Substitutions in a minibinder against a Neisseriaceae cation uptake regulator

The target is a cation uptake regulator from Neisseriaceae, possibly a single domain of it: MKTNFKQKIIEQARREDLQVTALREQVLDIVLQQSGVIKAYNVLSQMQQQSEGVLAPPTAYRALDFWADQGVLHKVAAVNGYILCSHAQHECNDHCHDHEEAEAHHSAFILVCTECGAADEQTLSHEWAALRAGVAESGFALKEEHVVLTGICKKCQK

The starting design is a minibinder of 64 residues: SEIDEAERELFELAEKLNRKLAGADDEDAAARLSPEDMEEFDRIYQRLMSLIEAAEASSQSQSQ

In silico complex, binder last:
Amino acid sequence: MKTNFKQKIIEQARREDLQVTALREQVLDIVLQQSGVIKAYNVLSQMQQQSEGVLAPPTAYRALDFWADQGVLHKVAAVNGYILCSHAQHECNDHCHDHEEAEAHHSAFILVCTECGAADEQTLSHEWAALRAGVAESGFALKEEHVVLTGICKKCQK
Amino acid sequence: SEIDEAERELFELAEKLNRKLAGADDEDAAARLSPEDMEEFDRIYQRLMSLIEAAEASSQSQSQ
Repeated sequence: MKTNFKQKIIEQARREDLQVTALREQVLDIVLQQSGVIKAYNVLSQMQQQSEGVLAPPTAYRALDFWADQGVLHKVAAVNGYILCSHAQHECNDHCHDHEEAEAHHSAFILVCTECGAADEQTLSHEWAALRAGVAESGFALKEEHVVLTGICKKCQK
Repeated sequence: SEIDEAERELFELAEKLNRKLAGADDEDAAARLSPEDMEEFDRIYQRLMSLIEAAEASSQSQSQ
């Protein structure tokens, strides 16, 4: 039920007193139907096909950044794009609100292949907690909600 | 590659513009961008689209 998942995302943003404008909702519809790396210029192209007026060129990028700030997307500079967060789609049990550390359930490792550009999300919750704790021992408060690791995927290793 | 460079330039420019527009609504943000900002964004965007079209044309010529 993709509609139910979309509605939960919108309700969460509104509970945080954020505006879900028509443009932001349009982008949400587009990204929820995509897989793999999402490129803002493709999202802009789809928005313009659906619009009767001319969109300001950075409109898609602003809306994508909005949803990344909400944990719906991971913004991944290494691929100049975004990846839909699997936790935002699946972690929606009735108790999502009970986690007081919102960034904790959005945390992920992003594995990026330098050969083909494919990106894969790995939750690895225990490893993530260990990384955060280790960094904190040096007095550094990690603000990132994901960590990007570059390498070579199994397909490209052949 | 030229596509990777154009993608990066556009991605970074969008970040710069978003910082200028922090706190603005989407509708207000479009009105606050200067003509110069819009022109630079459009120039890089059009170059990127041209590079992608060229790469796709090359791929189609390699049919096997």

The binder meets the site with three helices. Helix 1 sets E7 against target K39 and Y41, and F11 and E15 against the strands around target K75. On helix 2, D26 pairs with target R24 and R62. Helix 3 covers a largely nonpolar surface formed by target Y41, L44, P57, P58 and Y61. None of these binders has been made or assayed, and all structures and binding effects are predictions.

The first candidate, L10->V + N18->K, ranks worse than the starting design. Binder L10 originally rests on target Y61, while N18 touches target R62 and hydrogen-bonds to D65. Valine has less reach, and lysine brings positive charge near an arginine, but the candidate cannot be placed reliably, so both explanations are tentative.

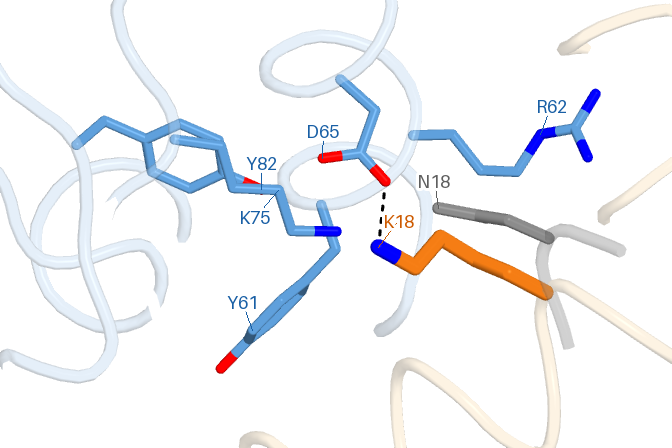
Binder N18->K is shown near target Y61, R62 and D65, with the old side chain gray, the new one orange and target residues blue. In every panel, a dashed line is a polar contact in that particular model; only those that persist from model to model count as bonds in the text.

E15->Y + D26->W is predicted to weaken binding. It removes the carboxylates that link binder E15 to target K75 and binder D26 to target R24 and R62. Neutral aromatics cannot form those salt bridges, a plausible cost, although their own positions are uncertain.

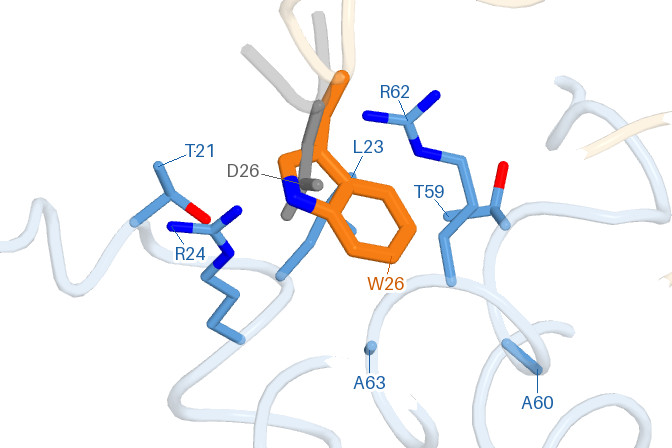
Binder D26->W is shown with target T21, L23, R24 and R62.

With E7->Q + Y45->T, predicted binding is weaker. Glutamine lacks the charge that pairs binder E7 with target K39, and threonine is probably too short to replace binder Y45 against target Y41 and L44. The model offers no dependable arrangement to confirm either loss.

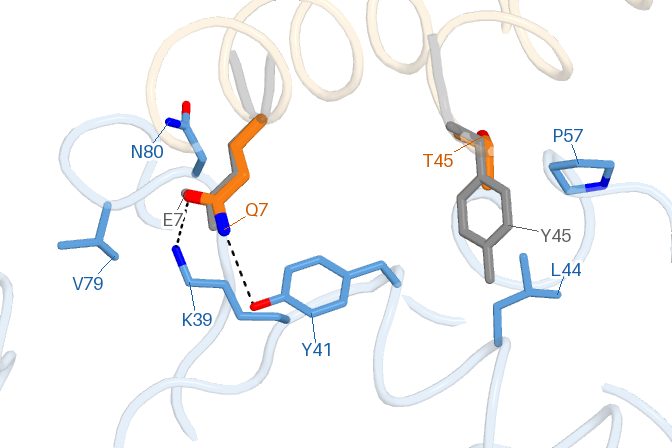
Binder E7->Q + Y45->T is shown with target K39, Y41, L44 and N80.

R8->H + L21->Y is predicted to be roughly neutral, and the starting design stays. Binder H8 hydrogen-bonds to target N80, which the arginine only grazes, while Y21 loses most of the leucine's contact with target R62. The gain and loss may offset each other.

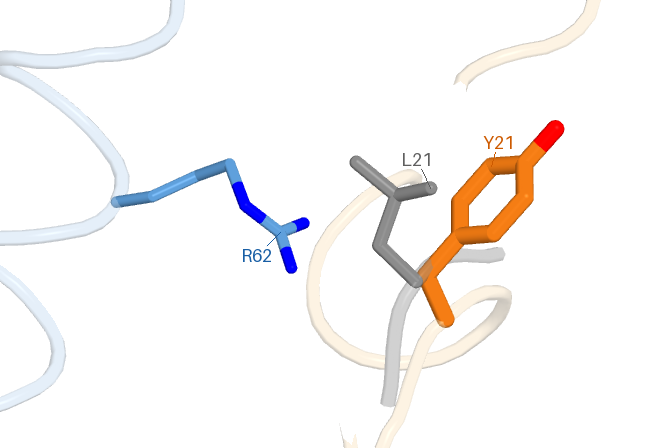
Binder L21->Y is shown beside target R62.

A24->V + D42->E ranks better and becomes the best design so far. Binder loop residue 24 hydrogen-bonds to target R62 through its backbone with either side chain. On helix 3, E42 gives up the aspartate's marginal contact with target P57. These contacts do not explain the improvement.

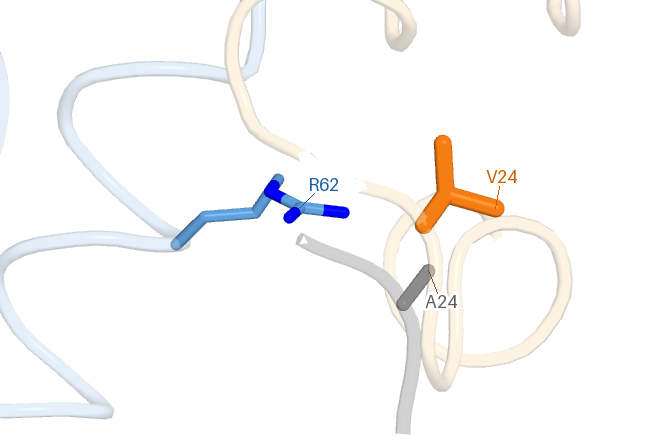
Binder A24->V is shown beside target R62.

D26->A + F41->M is predicted to be strongly deleterious. Alanine cannot keep the links from binder D26 to target T21 and R62, and methionine replaces a ring lying across target P57, P58 and Y61. No reliable binding geometry emerges, perhaps because separate patches are disturbed at once.

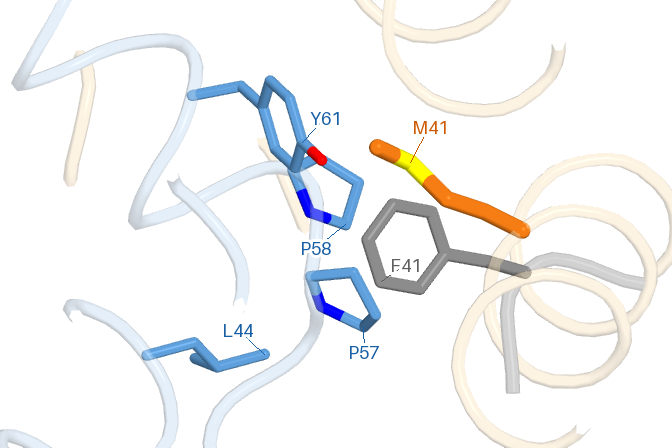
Binder F41->M is shown with target L44, P57, P58 and Y61.

The candidate V24->A + L48->F is less likely to bind, by the model. It reverts the binder loop residue beside target R62 and puts a bulkier side chain where binder L48 meets target Y41. Crowding or altered loop shape could contribute, but the modelled complex is too uncertain to tell.

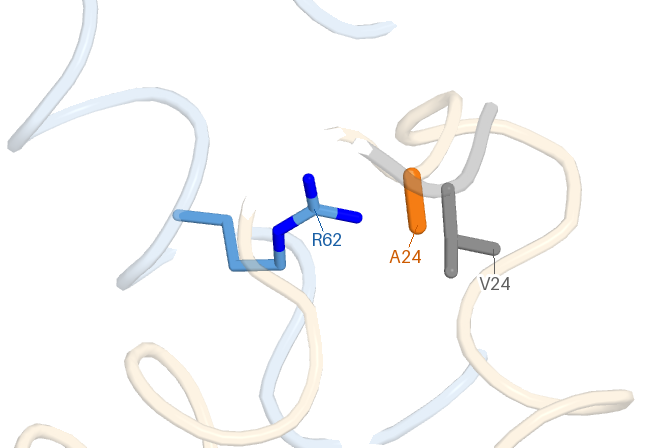
Binder V24->A is shown next to target R62.

A14->I + M49->W ranks worse. Binder I14 keeps target Y61, both I14 and binder L21 now reach target P58, and W49 stays on target Y41. However, binder D26 loses its hydrogen bond to target T21, and binder F41 leaves target P58. The added bulk may displace more useful contacts than it creates.

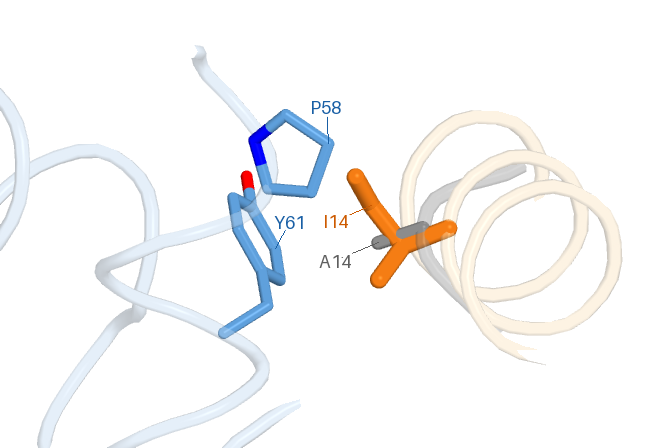
Binder A14->I is shown with target P58 and Y61.

For F11->W + D26->A, predicted binding is weaker. Binder W11 retains the phenylalanine's contacts with target K75, N80, G81 and Y82 and adds A77. Binder A26 loses the hydrogen bond to target T21 and the salt bridge to R62, which may outweigh any benefit of the larger ring.

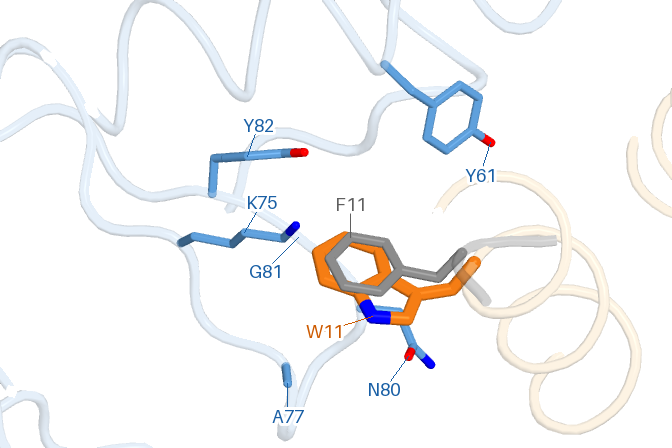
Binder F11->W is shown with target K75, A77, N80, G81 and Y82.

The candidate E15->Y + D26->N ranks far worse than the best design so far. It removes the binder charges facing target K75 and R62. Asparagine nearly matches aspartate in shape, which suggests that charge matters, but the substitutions are not separated and the complex is poorly defined.

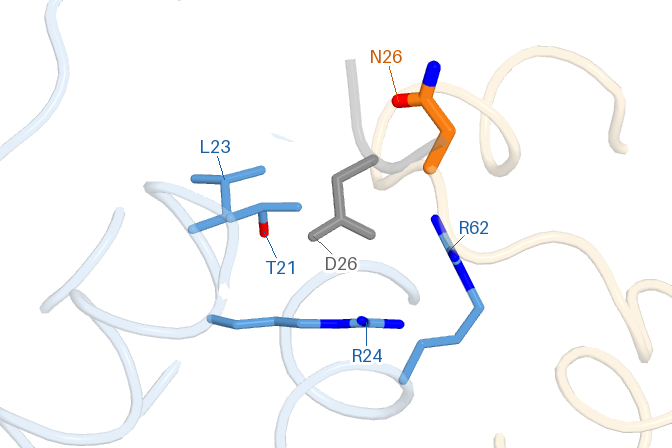
Binder D26->N is shown with target T21, L23, R24 and R62.

E7->D + F11->W is predicted to strengthen binding greatly, and both substitutions join the best design so far. Binder W11 again extends to target A77. The shorter D7 keeps the salt bridge to target K39 and still touches Y41, but loses the hydrogen bond to that tyrosine and the contact with target N80. Binder Y45 gains a hydrogen bond to target Q48. The broad indole may cover the target strands better with a smaller neighbor one helical turn away, though neither substitution is assessed alone.

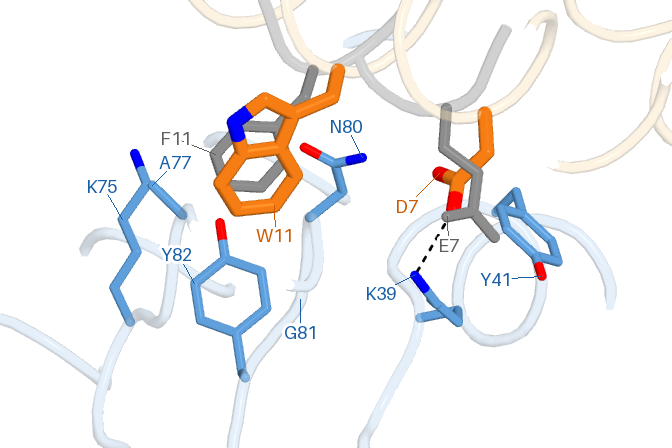
Binder E7->D + F11->W is shown with target K39, Y41, K75, A77 and Y82.

With D26->A + F41->Q, predicted binding is much weaker. Binder A26 loses the salt bridge to target R62, and Q41 keeps target P57 and P58 but no longer reaches L44 or Y61. A polar amide seems a poor replacement for a ring on this nonpolar patch, and a hydrogen bond gained between binder N18 and target D65 does not appear to compensate.

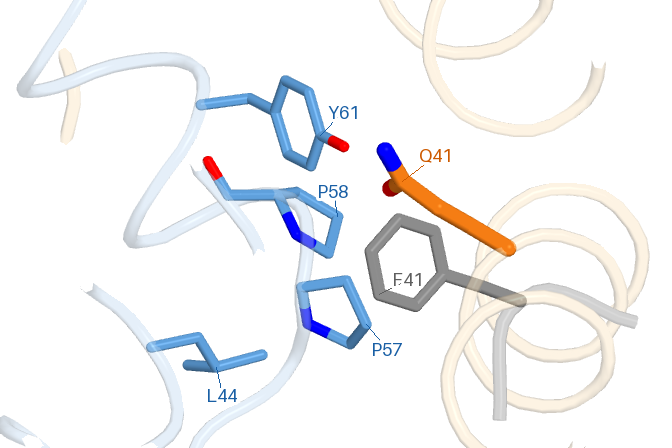
Binder F41->Q is shown with target L44, P57, P58 and Y61.

E39->R + F41->Q is predicted to be strongly deleterious. Binder Q41 again loses target L44 and Y61, while binder L33 and M38 leave the target prolines. Neither glutamate nor arginine at binder position 39 makes lasting contact with the target, so the missing ring is the likelier cause, although the charge reversal could contribute.

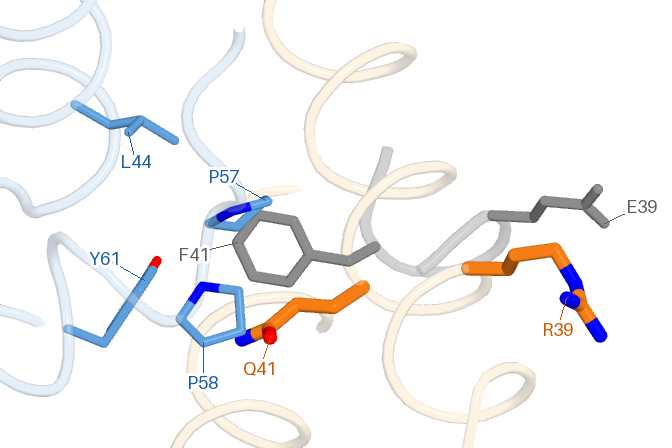
Binder E39->R + F41->Q is shown with target L44, P57, P58 and Y61.

D26->A + M38->L ranks worse. Binder A26 gives up target L23 and the R62 salt bridge, L38 meets target P58 instead of A56 and P57, and binder F41 loses target L44. The missing carboxylate is a plausible cause, consistent with the earlier replacements of D26.

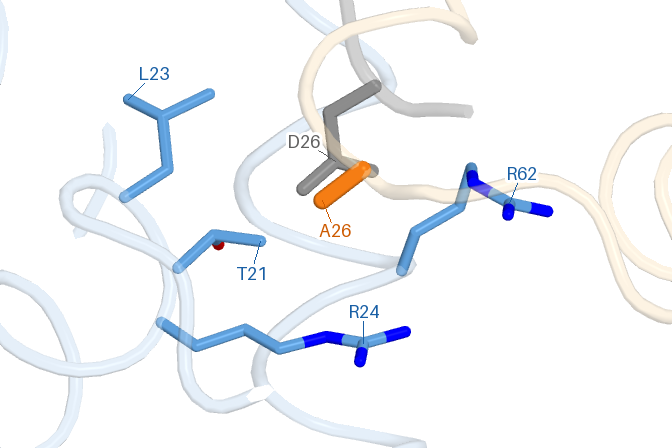
Binder D26->A is shown with target T21, L23, R24 and R62.

A14->G + D28->Q is predicted to weaken binding. Binder G14 scarcely reaches target Y61, and binder L10 loses that ring too, while position 28 has no stable target contact before or after. Glycine removes a methyl group and tends to loosen helices, either of which could account for the result.

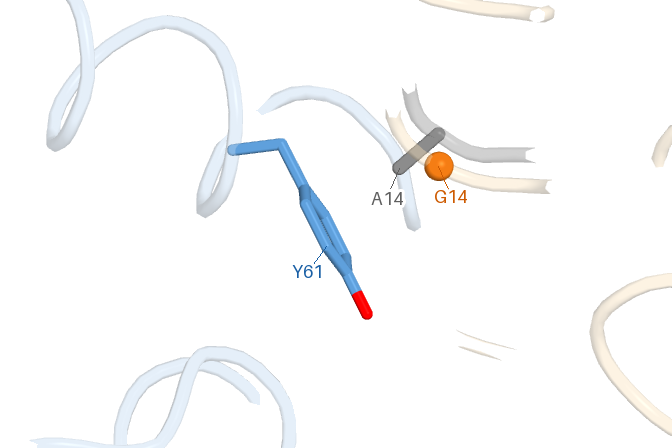
Binder A14->G is shown beside target Y61.

D28->Q + M38->L is predicted to be beneficial and is carried forward. Binder Q28 has no persistent partner, and L38 only brushes target P57 and P58, whereas methionine lies against A56 and P57. Elsewhere, binder D26 settles against target T21 and binder A30 against target L55, while binder Y45 loses its bond to target Q48. Helix 2 may sit better, but the gain cannot be assigned to either substitution.

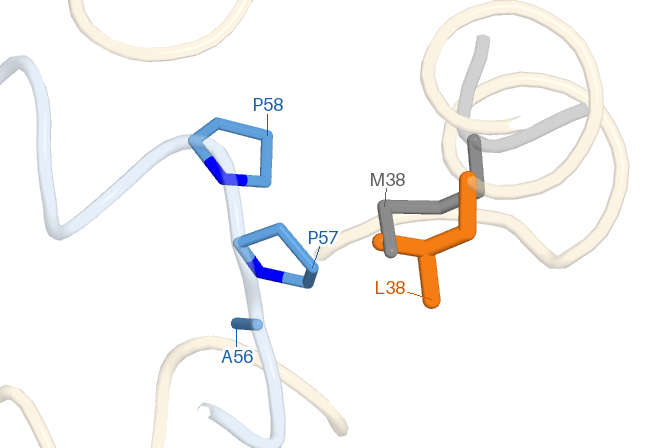
Binder M38->L is shown with target A56, P57 and P58.

F41->W + I52->W is much less likely to bind, by the model. Binder W41 keeps target L44 and P57 but loses P58 and Y61, and W52 retains little of the isoleucine's contact with target Y41. Binder D26 also loses its hydrogen bond to target T21, suggesting that the large rings shift the whole interface.

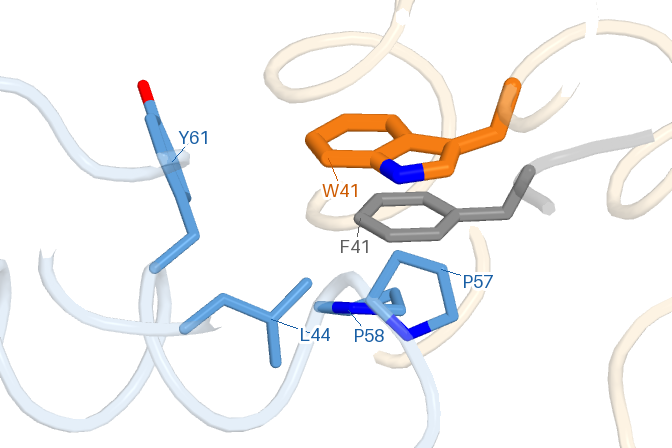
Binder F41->W is shown with target L44, P57, P58 and Y61.

The best design overall carries E7->D + F11->W + A24->V + D28->Q + M38->L + D42->E, ranks far better than the start and has a confidently predicted interface: SEIDEADRELWELAEKLNRKLAGVDDEQAAARLSPEDLEEFERIYQRLMSLIEAAEASSQSQSQ

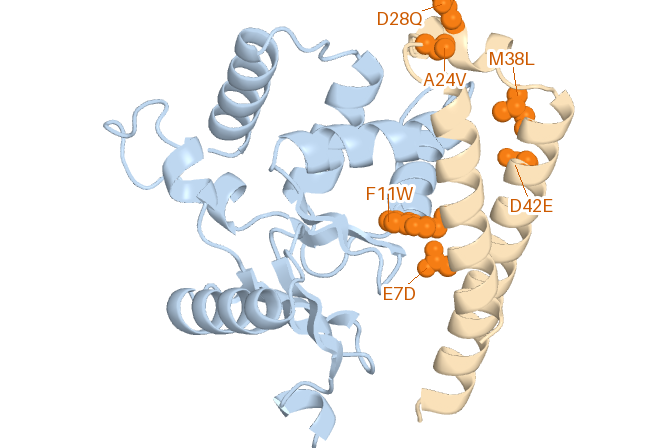
The final complex is shown with the target pale blue, the binder pale orange and side chains that differ from the start as orange spheres.

The predictions favor acidic binder residues opposite the target's positive charges: D7 at K39, E15 at K75 and D26 at R62. They also favor a broad aromatic, binder W11 alongside D7, over target K75, N80, G81 and Y82, and phenylalanine at binder position 41 across target L44, P57, P58 and Y61. Binder L10 and A14 supply nonpolar cover for target Y61, as L48 and I52 do for target Y41, while the binder's loop backbone engages target R62. Because substitutions come in pairs, preferences at single positions remain inferences. The modelled outcomes argue against removing these acidic charges, replacing binder F41 with a flexible, polar or larger side chain, shrinking or enlarging binder A14, and adding bulky aromatics opposite target Y41.